Minibinder variants against a polyketide cyclase

The target was a polyketide cyclase from Pseudomonadota, possibly a single domain of the protein.

Target sequence: MNIVEKQVVVAAAPETIFRIYQDVDNWKGWDPDTKSSSLKEGLTLGSKGSLTPTKGNTVPMEVTAIQLNRNFTVTSKTFLFRMDFDHELEAVEGGTRVVHRVTFAGLLKPLLIRMLAPLVDKGLPITLQRLKAQAEGAQAANI

Starting binder sequence: SAKLRKYQRLLAIAQTLLPQTEALIKKIKAAIAEQGPDDKLNEMLEDLQIDAKFLQSAIPFLKRKIPLTKAKIANGENPAAPDPDDN

Structure prediction before any mutation:
Amino acid sequence: MNIVEKQVVVAAAPETIFRIYQDVDNWKGWDPDTKSSSLKEGLTLGSKGSLTPTKGNTVPMEVTAIQLNRNFTVTSKTFLFRMDFDHELEAVEGGTRVVHRVTFAGLLKPLLIRMLAPLVDKGLPITLQRLKAQAEGAQAANI
Amino acid sequence: SAKLRKYQRLLAIAQTLLPQTEALIKKIKAAIAEQGPDDKLNEMLEDLQIDAKFLQSAIPFLKRKIPLTKAKIANGENPAAPDPDDN
């Protein structure tokens, strides 16, 4: 099982956090691992686009699962590999538990894990802390 | 030395797949040049180009890991221990 998962509690409503996810072109504003990101039909099921990481080459992405204000999955897939990027929001005392999870699959899974999993393990906590800061700032402005 | 054998197998796989992937890229580019743009061919080309770039990165990564793993075994160290360049 080839998963890297991190979480944080954000003092904001799930709806506030999900609006940040819906602003796909601005993911670079809180995700330091993203240089550019776009989805042709926004954050909707089956929407396709591309992600350019700050280190590495542009990859395709597709929204493969979404429940408004609860979760969504973006999948990057080629002939040789697959990566699923899951985002989950759960209302809890004090705000929202936010989970980011990366799953490695495909023929070259062992290479993906050895080359990319350490980078993801270091990056997800930073991304989550920046998302937290942005969401808590947005929540305060809406009060 | 199961870890060393796994790196050696992955290197052999990557070294086999890279020229096969590059050959497919050439064939699809030639097809697009001959018949013009096609959404399916363009999608296949994009996927293969990403795969080739990943394989091109994987080969030097594996070529670095193999001698580092051999040195750990020769020094009586844990082969799974982190290397200095693990980001």

All structures and binding effects described here were predicted by computation, and none was measured.

Step 1. The double mutation I50V/F61W, in binder helix 2, came out ahead of the starting design in the prediction. The smaller V50 kept the isoleucine's contacts with target V59, T78 and F81 but lost P60. W61 lay against target R114 and M115, as the phenylalanine had. Its broader ring may have covered those long side chains better, although neither mutation was tested alone. This variant became the current lead.

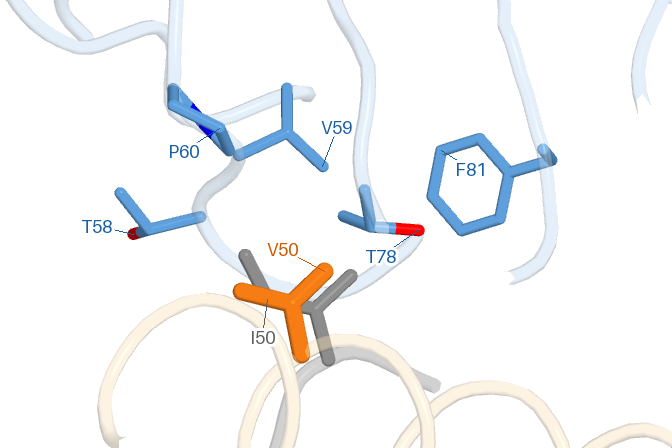
I50V beside target T58, V59, P60, T78 and F81, with the old side chain in gray, the new one in orange and target residues in blue. Dashes in these pictures mark polar contacts in a single prediction; the discussion ignores those that don't recur across predictions.

Step 2. K53R, in helix 2, was predicted to be neutral. Lysine and arginine are both long and positively charged, and each rested against target N57. Elsewhere, binder K6 came near the like charge of target R114. The mutation was not kept.

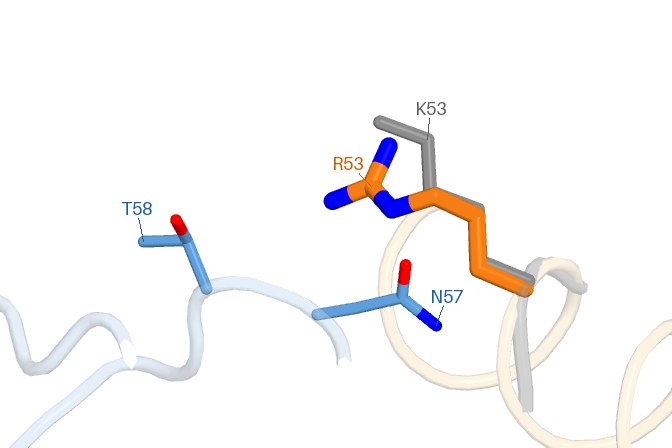
K53R shown with target N57 and T58.

Step 3. With F54P, in helix 2, computed binding went down sharply. Binder F54 had sat among the hydrophobic target residues F81, L108, L111, L112 and M115, whereas the variant could not be placed reliably on the target. Proline lacks the backbone NH needed for helical hydrogen bonding, so it probably distorted the helix as well as removing a large side chain. The current lead stood.

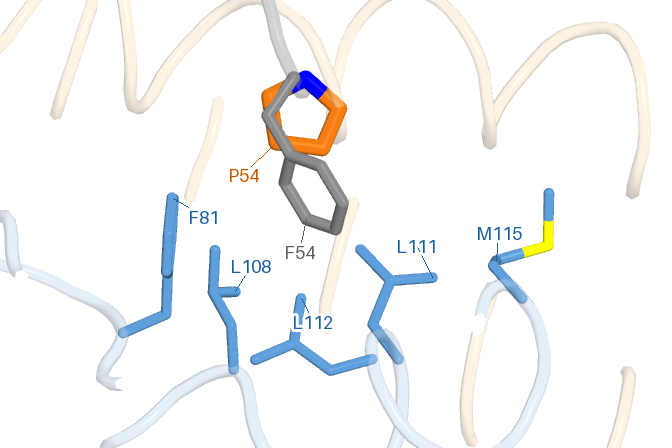
F54P shown with target F81, L108, L111, L112 and M115.

Step 4. D51L/S57T/W61F, all in helix 2, came out far behind in the prediction. Binder D51 had formed hydrogen bonds with target T78 and the backbone of F79 and L80. Binder S57 had only grazed target N57 and M115, while W61 had covered target R114 and M115. The variant gave no trustworthy model of the complex. Leucine's inability to replace the aspartate's hydrogen bonds was a plausible cause, but the three effects could not be separated, and all three mutations were dropped.

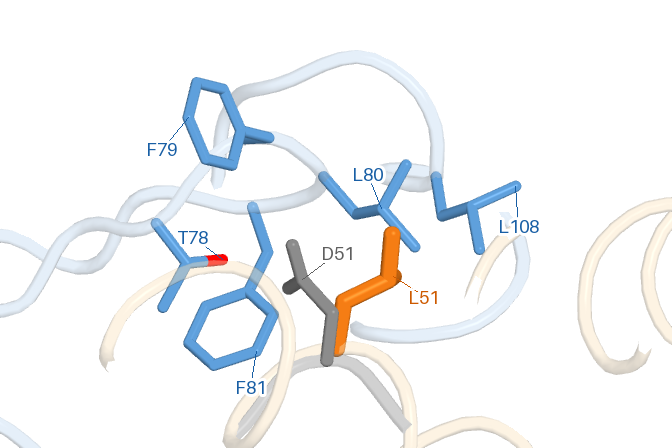
D51L near target T78, F79, L80, F81 and L108, with the variant overlaid on the earlier design's pose.

Step 5. N87D, at the binder's C-terminus, left computed binding about level. The asparagine had touched and hydrogen-bonded to target K122, and the aspartate instead formed a salt bridge with target K55. One polar interaction seemed to have been traded for another of similar worth, and N87 stayed.

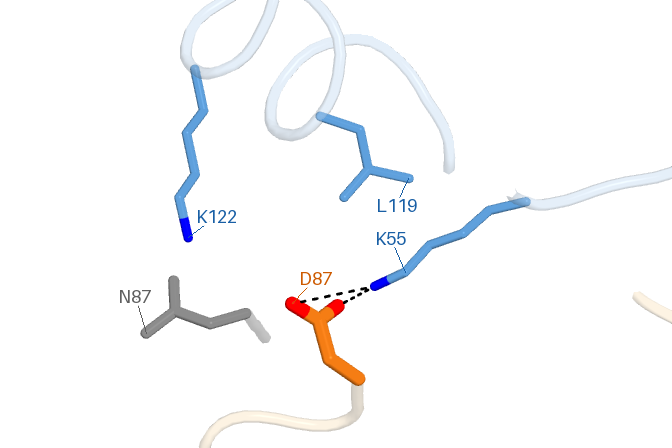
N87D near target K55, L119 and K122, with the old binder overlaid on the new pose.

Step 6. The helix 2 mutations D47E/L48M/D51L were predicted to weaken binding greatly. E47 kept the contact with target T78 but lost F79, while M48 met F79 as the leucine had. L51 touched target T78, L80 and F81 without any of the aspartate's hydrogen bonds. Binder V50 also parted from target F81, and binder L55 from target L80. Since step 4 shared D51L, the likeliest reading was that nonpolar contact could not substitute for hydrogen bonds to this target loop. The variant was set aside.

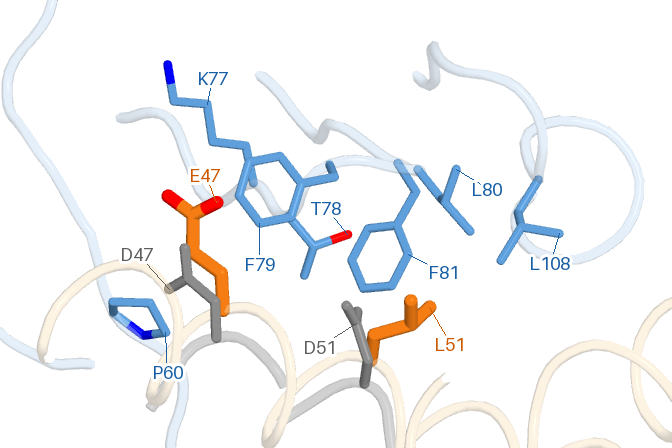
D51L and D47E shown with target P60, K77 through F81, and L108.

Step 7. L48A, in helix 2, was predicted to be beneficial. The alanine still touched target F79, and binder L24, in helix 1, now reached that ring too. Trimming the side chain may have let F79 settle between the two helices, an example of how a smaller residue can improve a fit. The gain came even though binder K6 moved near the positive charge of target R114. A48 joined the current lead.

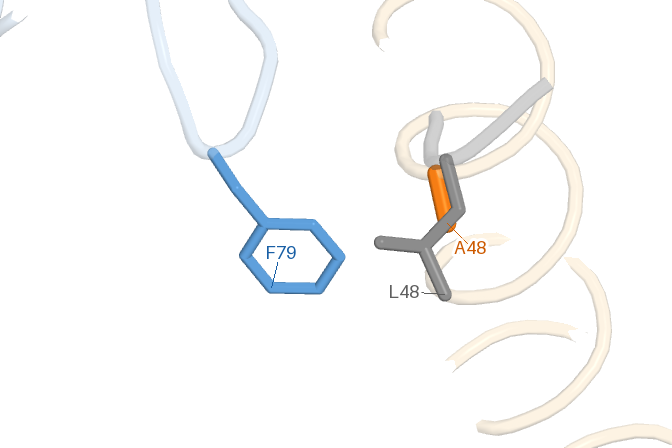
L48A shown with target F79.

Step 8. N87T made no appreciable difference to predicted binding. In the current lead, the terminal asparagine had made a backbone hydrogen bond with target K55, whereas threonine only brushed target K55, L119 and K122. N87 itself had changed partners between models, which suggested a mobile tail that contributed little. The mutation was not carried forward.

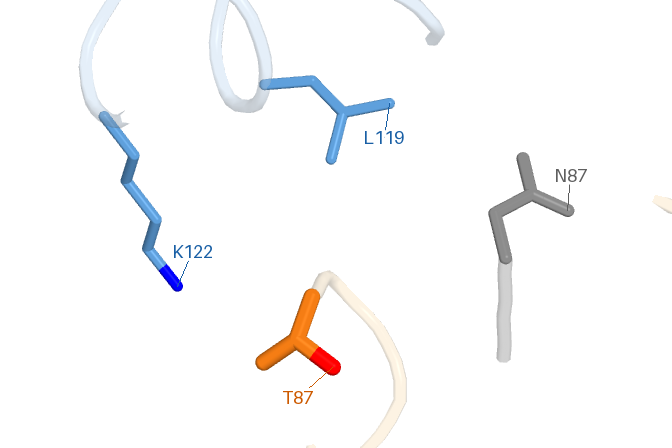
N87T near target L119 and K122, with the old binder overlaid on the new pose.

Step 9. With D47W, in helix 2, computed binding went up. The aspartate had rested against target T78 and F79. Tryptophan kept those contacts, extended to target K77 and formed a hydrogen bond with its backbone. An indole offers both a broad surface and an NH donor, a combination that probably suited the exposed backbone beside F79. W47 was added to the current lead.

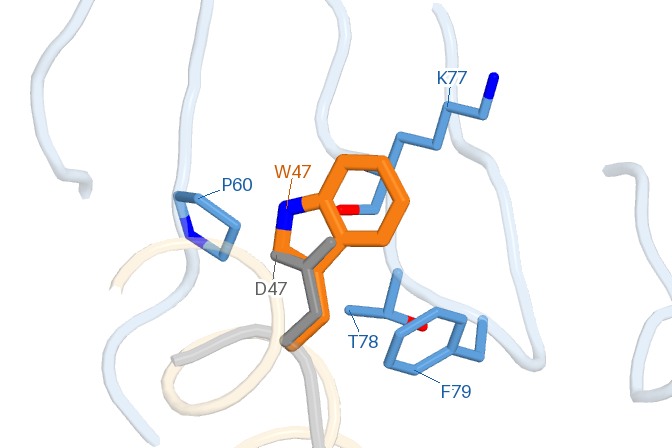
D47W shown with target P60, K77, T78 and F79.

Step 10. K6I/L10H/M44F came out level with the current lead in the prediction. In helix 1, I6 removed a positive charge near target R114 but hardly reached the target, and H10 kept the leucine's contacts with target P110 and L111. In helix 2, F44 met target F79 as methionine had, while A58 lost touch with target L111. The effects were either small or offsetting, and none of the mutations was kept.

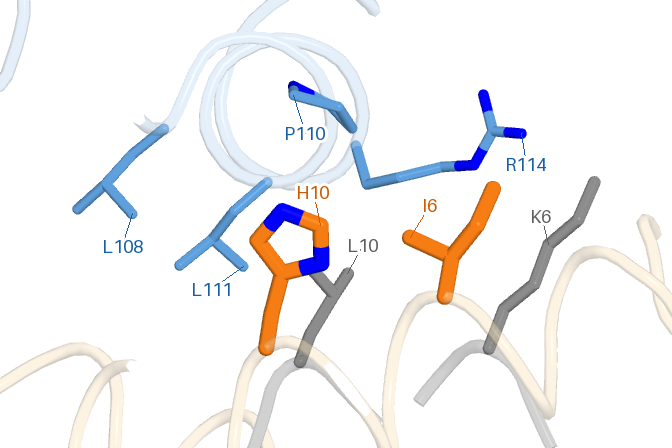
L10H and K6I shown with target L108, P110, L111 and R114.

Step 11. K6E/T16Q, in helix 1, was predicted to be neutral. E6 replaced the like-charge pairing with target R114 by a salt bridge, and binder position 16 had no lasting target contact with either side chain. The contacts did not explain why better charge matching brought no gain, though exposed salt bridges are often worth little in water. The current lead was unchanged.

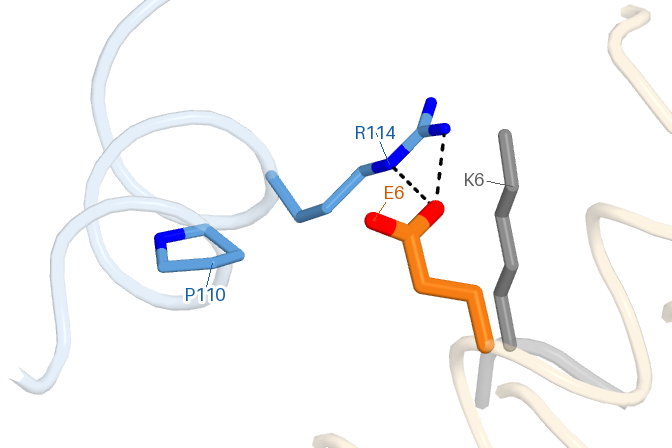
K6E shown with target P110 and R114.

Step 12. After L10D/T16K, also in helix 1, computed binding stayed about the same. D10 kept the contact with target L111, lost P110 and formed a salt bridge with R114, while K16 stayed clear of the target. Binder R9 came close to target R114, and binder A58 lost target L111. These changes may have offset the new ion pair. Neither mutation was retained.

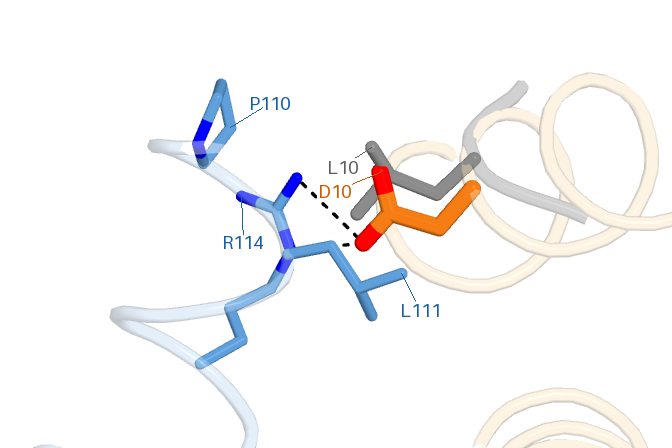
L10D shown with target P110, L111 and R114.

Step 13. K3R/K6E/F54R was predicted to strengthen binding. Unlike the lysine before it, R3 lay against target R114, despite their like charges, and E6 formed a salt bridge with the same residue. R54 kept the phenylalanine's contacts with target F81 and L112, presumably through its aliphatic stem, but gave up L108, L111 and M115. The surroundings shifted too: binder L17 reached target L108, binder V50 left target F81, and binder D51 moved its packing from target T78 to F81 while keeping its hydrogen bonds. The contacts did not clearly explain the gain, and no single mutation could be credited. All three entered the current lead.

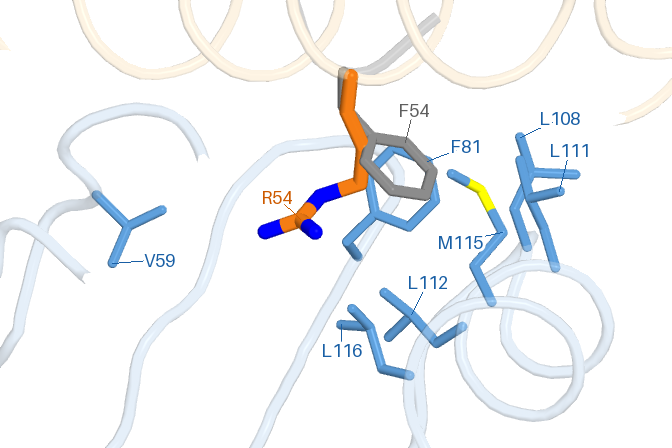
F54R shown with target V59, F81, L108, L111, L112, M115 and L116.

Step 14. L17W, in helix 1, had a neutral predicted effect. Tryptophan added target L107 to the leucine's contacts with L80 and L108. Binder L10 and I13 gained target R114 and L108, respectively, but binder L55 and L62 lost target L80 and L111. The extra bulk appeared to shift contact from helix 2 to helix 1 without net benefit, and L17 remained.

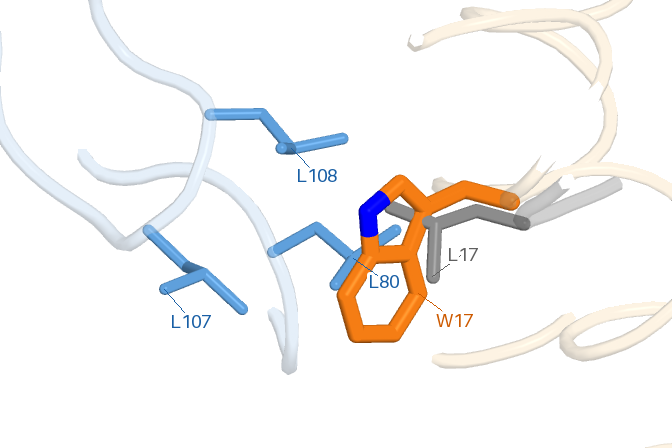
L17W shown with target L80, L107 and L108.

Step 15. E6Q came out even with the current lead in the prediction. Glutamine still lay against target R114 but, being uncharged, lost the salt bridge. Together with step 11, this suggested that the ion pair added little. E6 stayed in place.

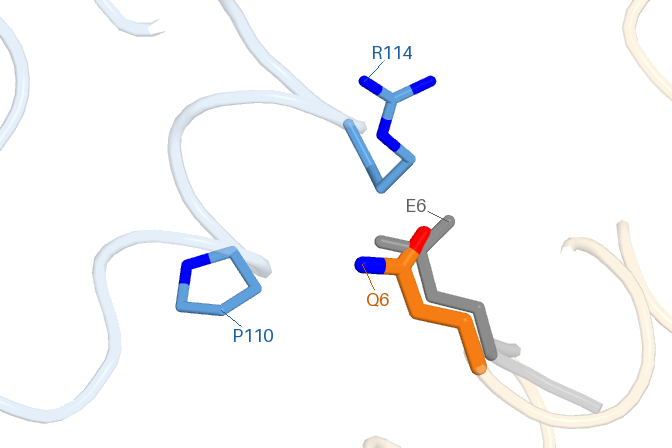
E6Q shown with target P110 and R114.

Step 16. W47N/D51I/N87W was predicted to be strongly deleterious. N47 touched only target T78, losing F79 and K77 along with the backbone hydrogen bond. I51 sat against target T78, L80 and F81 but could not reproduce the aspartate's hydrogen bonds. Binder L24 and M44 also released target F79, and binder L17 released target L80. New hydrogen bonds, from W87 to target K122 and from binder R54 to target S76, apparently did not make up for the looser hold on the loop. The variant was discarded.

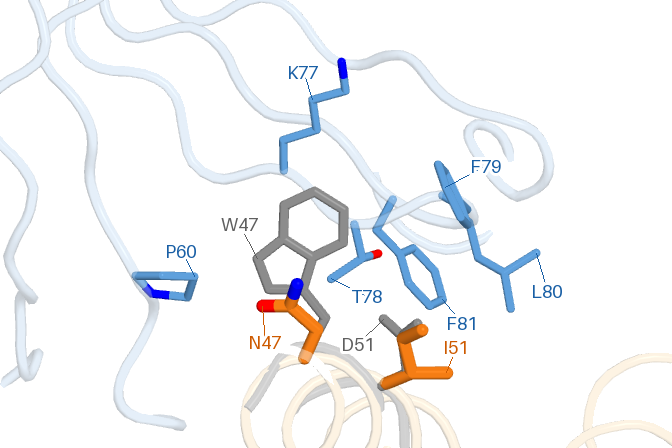
D51I and W47N shown with target P60 and K77 through F81.

Step 17. With E46D/D51A, in helix 2, computed binding went down by a large margin. The shorter D46 no longer reached target P60. A51 touched target T78 and F79, but the aspartate's hydrogen bonds were gone. Binder W47 lost its bond to the target K77 backbone, and both it and binder M44 lost target F79. Alanine is too small to crowd the site, so missing hydrogen bonds seemed the better explanation across the position 51 variants, although E46D may have contributed here. Neither mutation was kept.

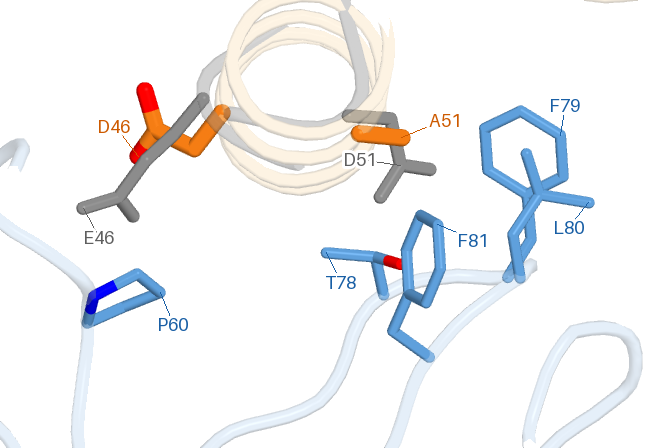
D51A and E46D shown with target P60 and T78 through F81.

The best design overall was the one from step 13, carrying K3R/K6E/D47W/L48A/I50V/F54R/F61W. It came out far ahead of the starting design in the prediction, and its interface was modelled with confidence.

Final binder sequence: SARLREYQRLLAIAQTLLPQTEALIKKIKAAIAEQGPDDKLNEMLEWAQVDAKRLQSAIPWLKRKIPLTKAKIANGENPAAPDPDDN

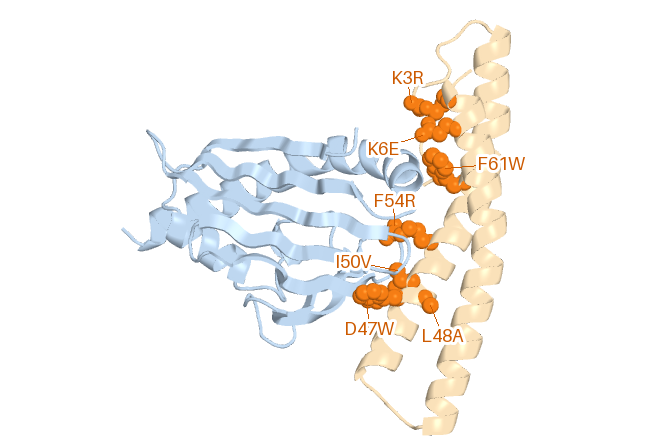
The final complex, with the target in pale blue, the binder in pale orange and the side chains that differ from the start as orange spheres.

Above all, the predictions favored a close hold by binder helix 2 on the target segment from K77 to F81. Aspartate at binder position 51 hydrogen-bonded to target T78 and the backbone of F79 and L80. Every variant that replaced it, whether with leucine, isoleucine or alanine, fell far behind, although each also carried other mutations. Two nearby preferences were shown by single mutations: tryptophan at 47, which combined broad contact with a hydrogen bond to the target K77 backbone, and a small alanine at 48, where target F79 met binder L24, M44 and W47.

The other main surface was the target helix from P110 to M115, covered by binder Y7, L10, R54, A58, W61 and L62. The favored side chains here were mostly nonpolar or aromatic, though position 54 accepted a long arginine against target F81 and L112. R54 was supported only as part of a combination, as were W61 and, beside target V59, binder V50. Binder positions 6, 10, 16, 17, 44, 53 and 87 tolerated the substitutions tried in the neutral steps, and peripheral salt bridges to target R114 or K55 brought no clear predicted gain of their own. The predictions argued against proline within helix 2 and against giving up the hydrogen bonds of D51 for a nonpolar side chain.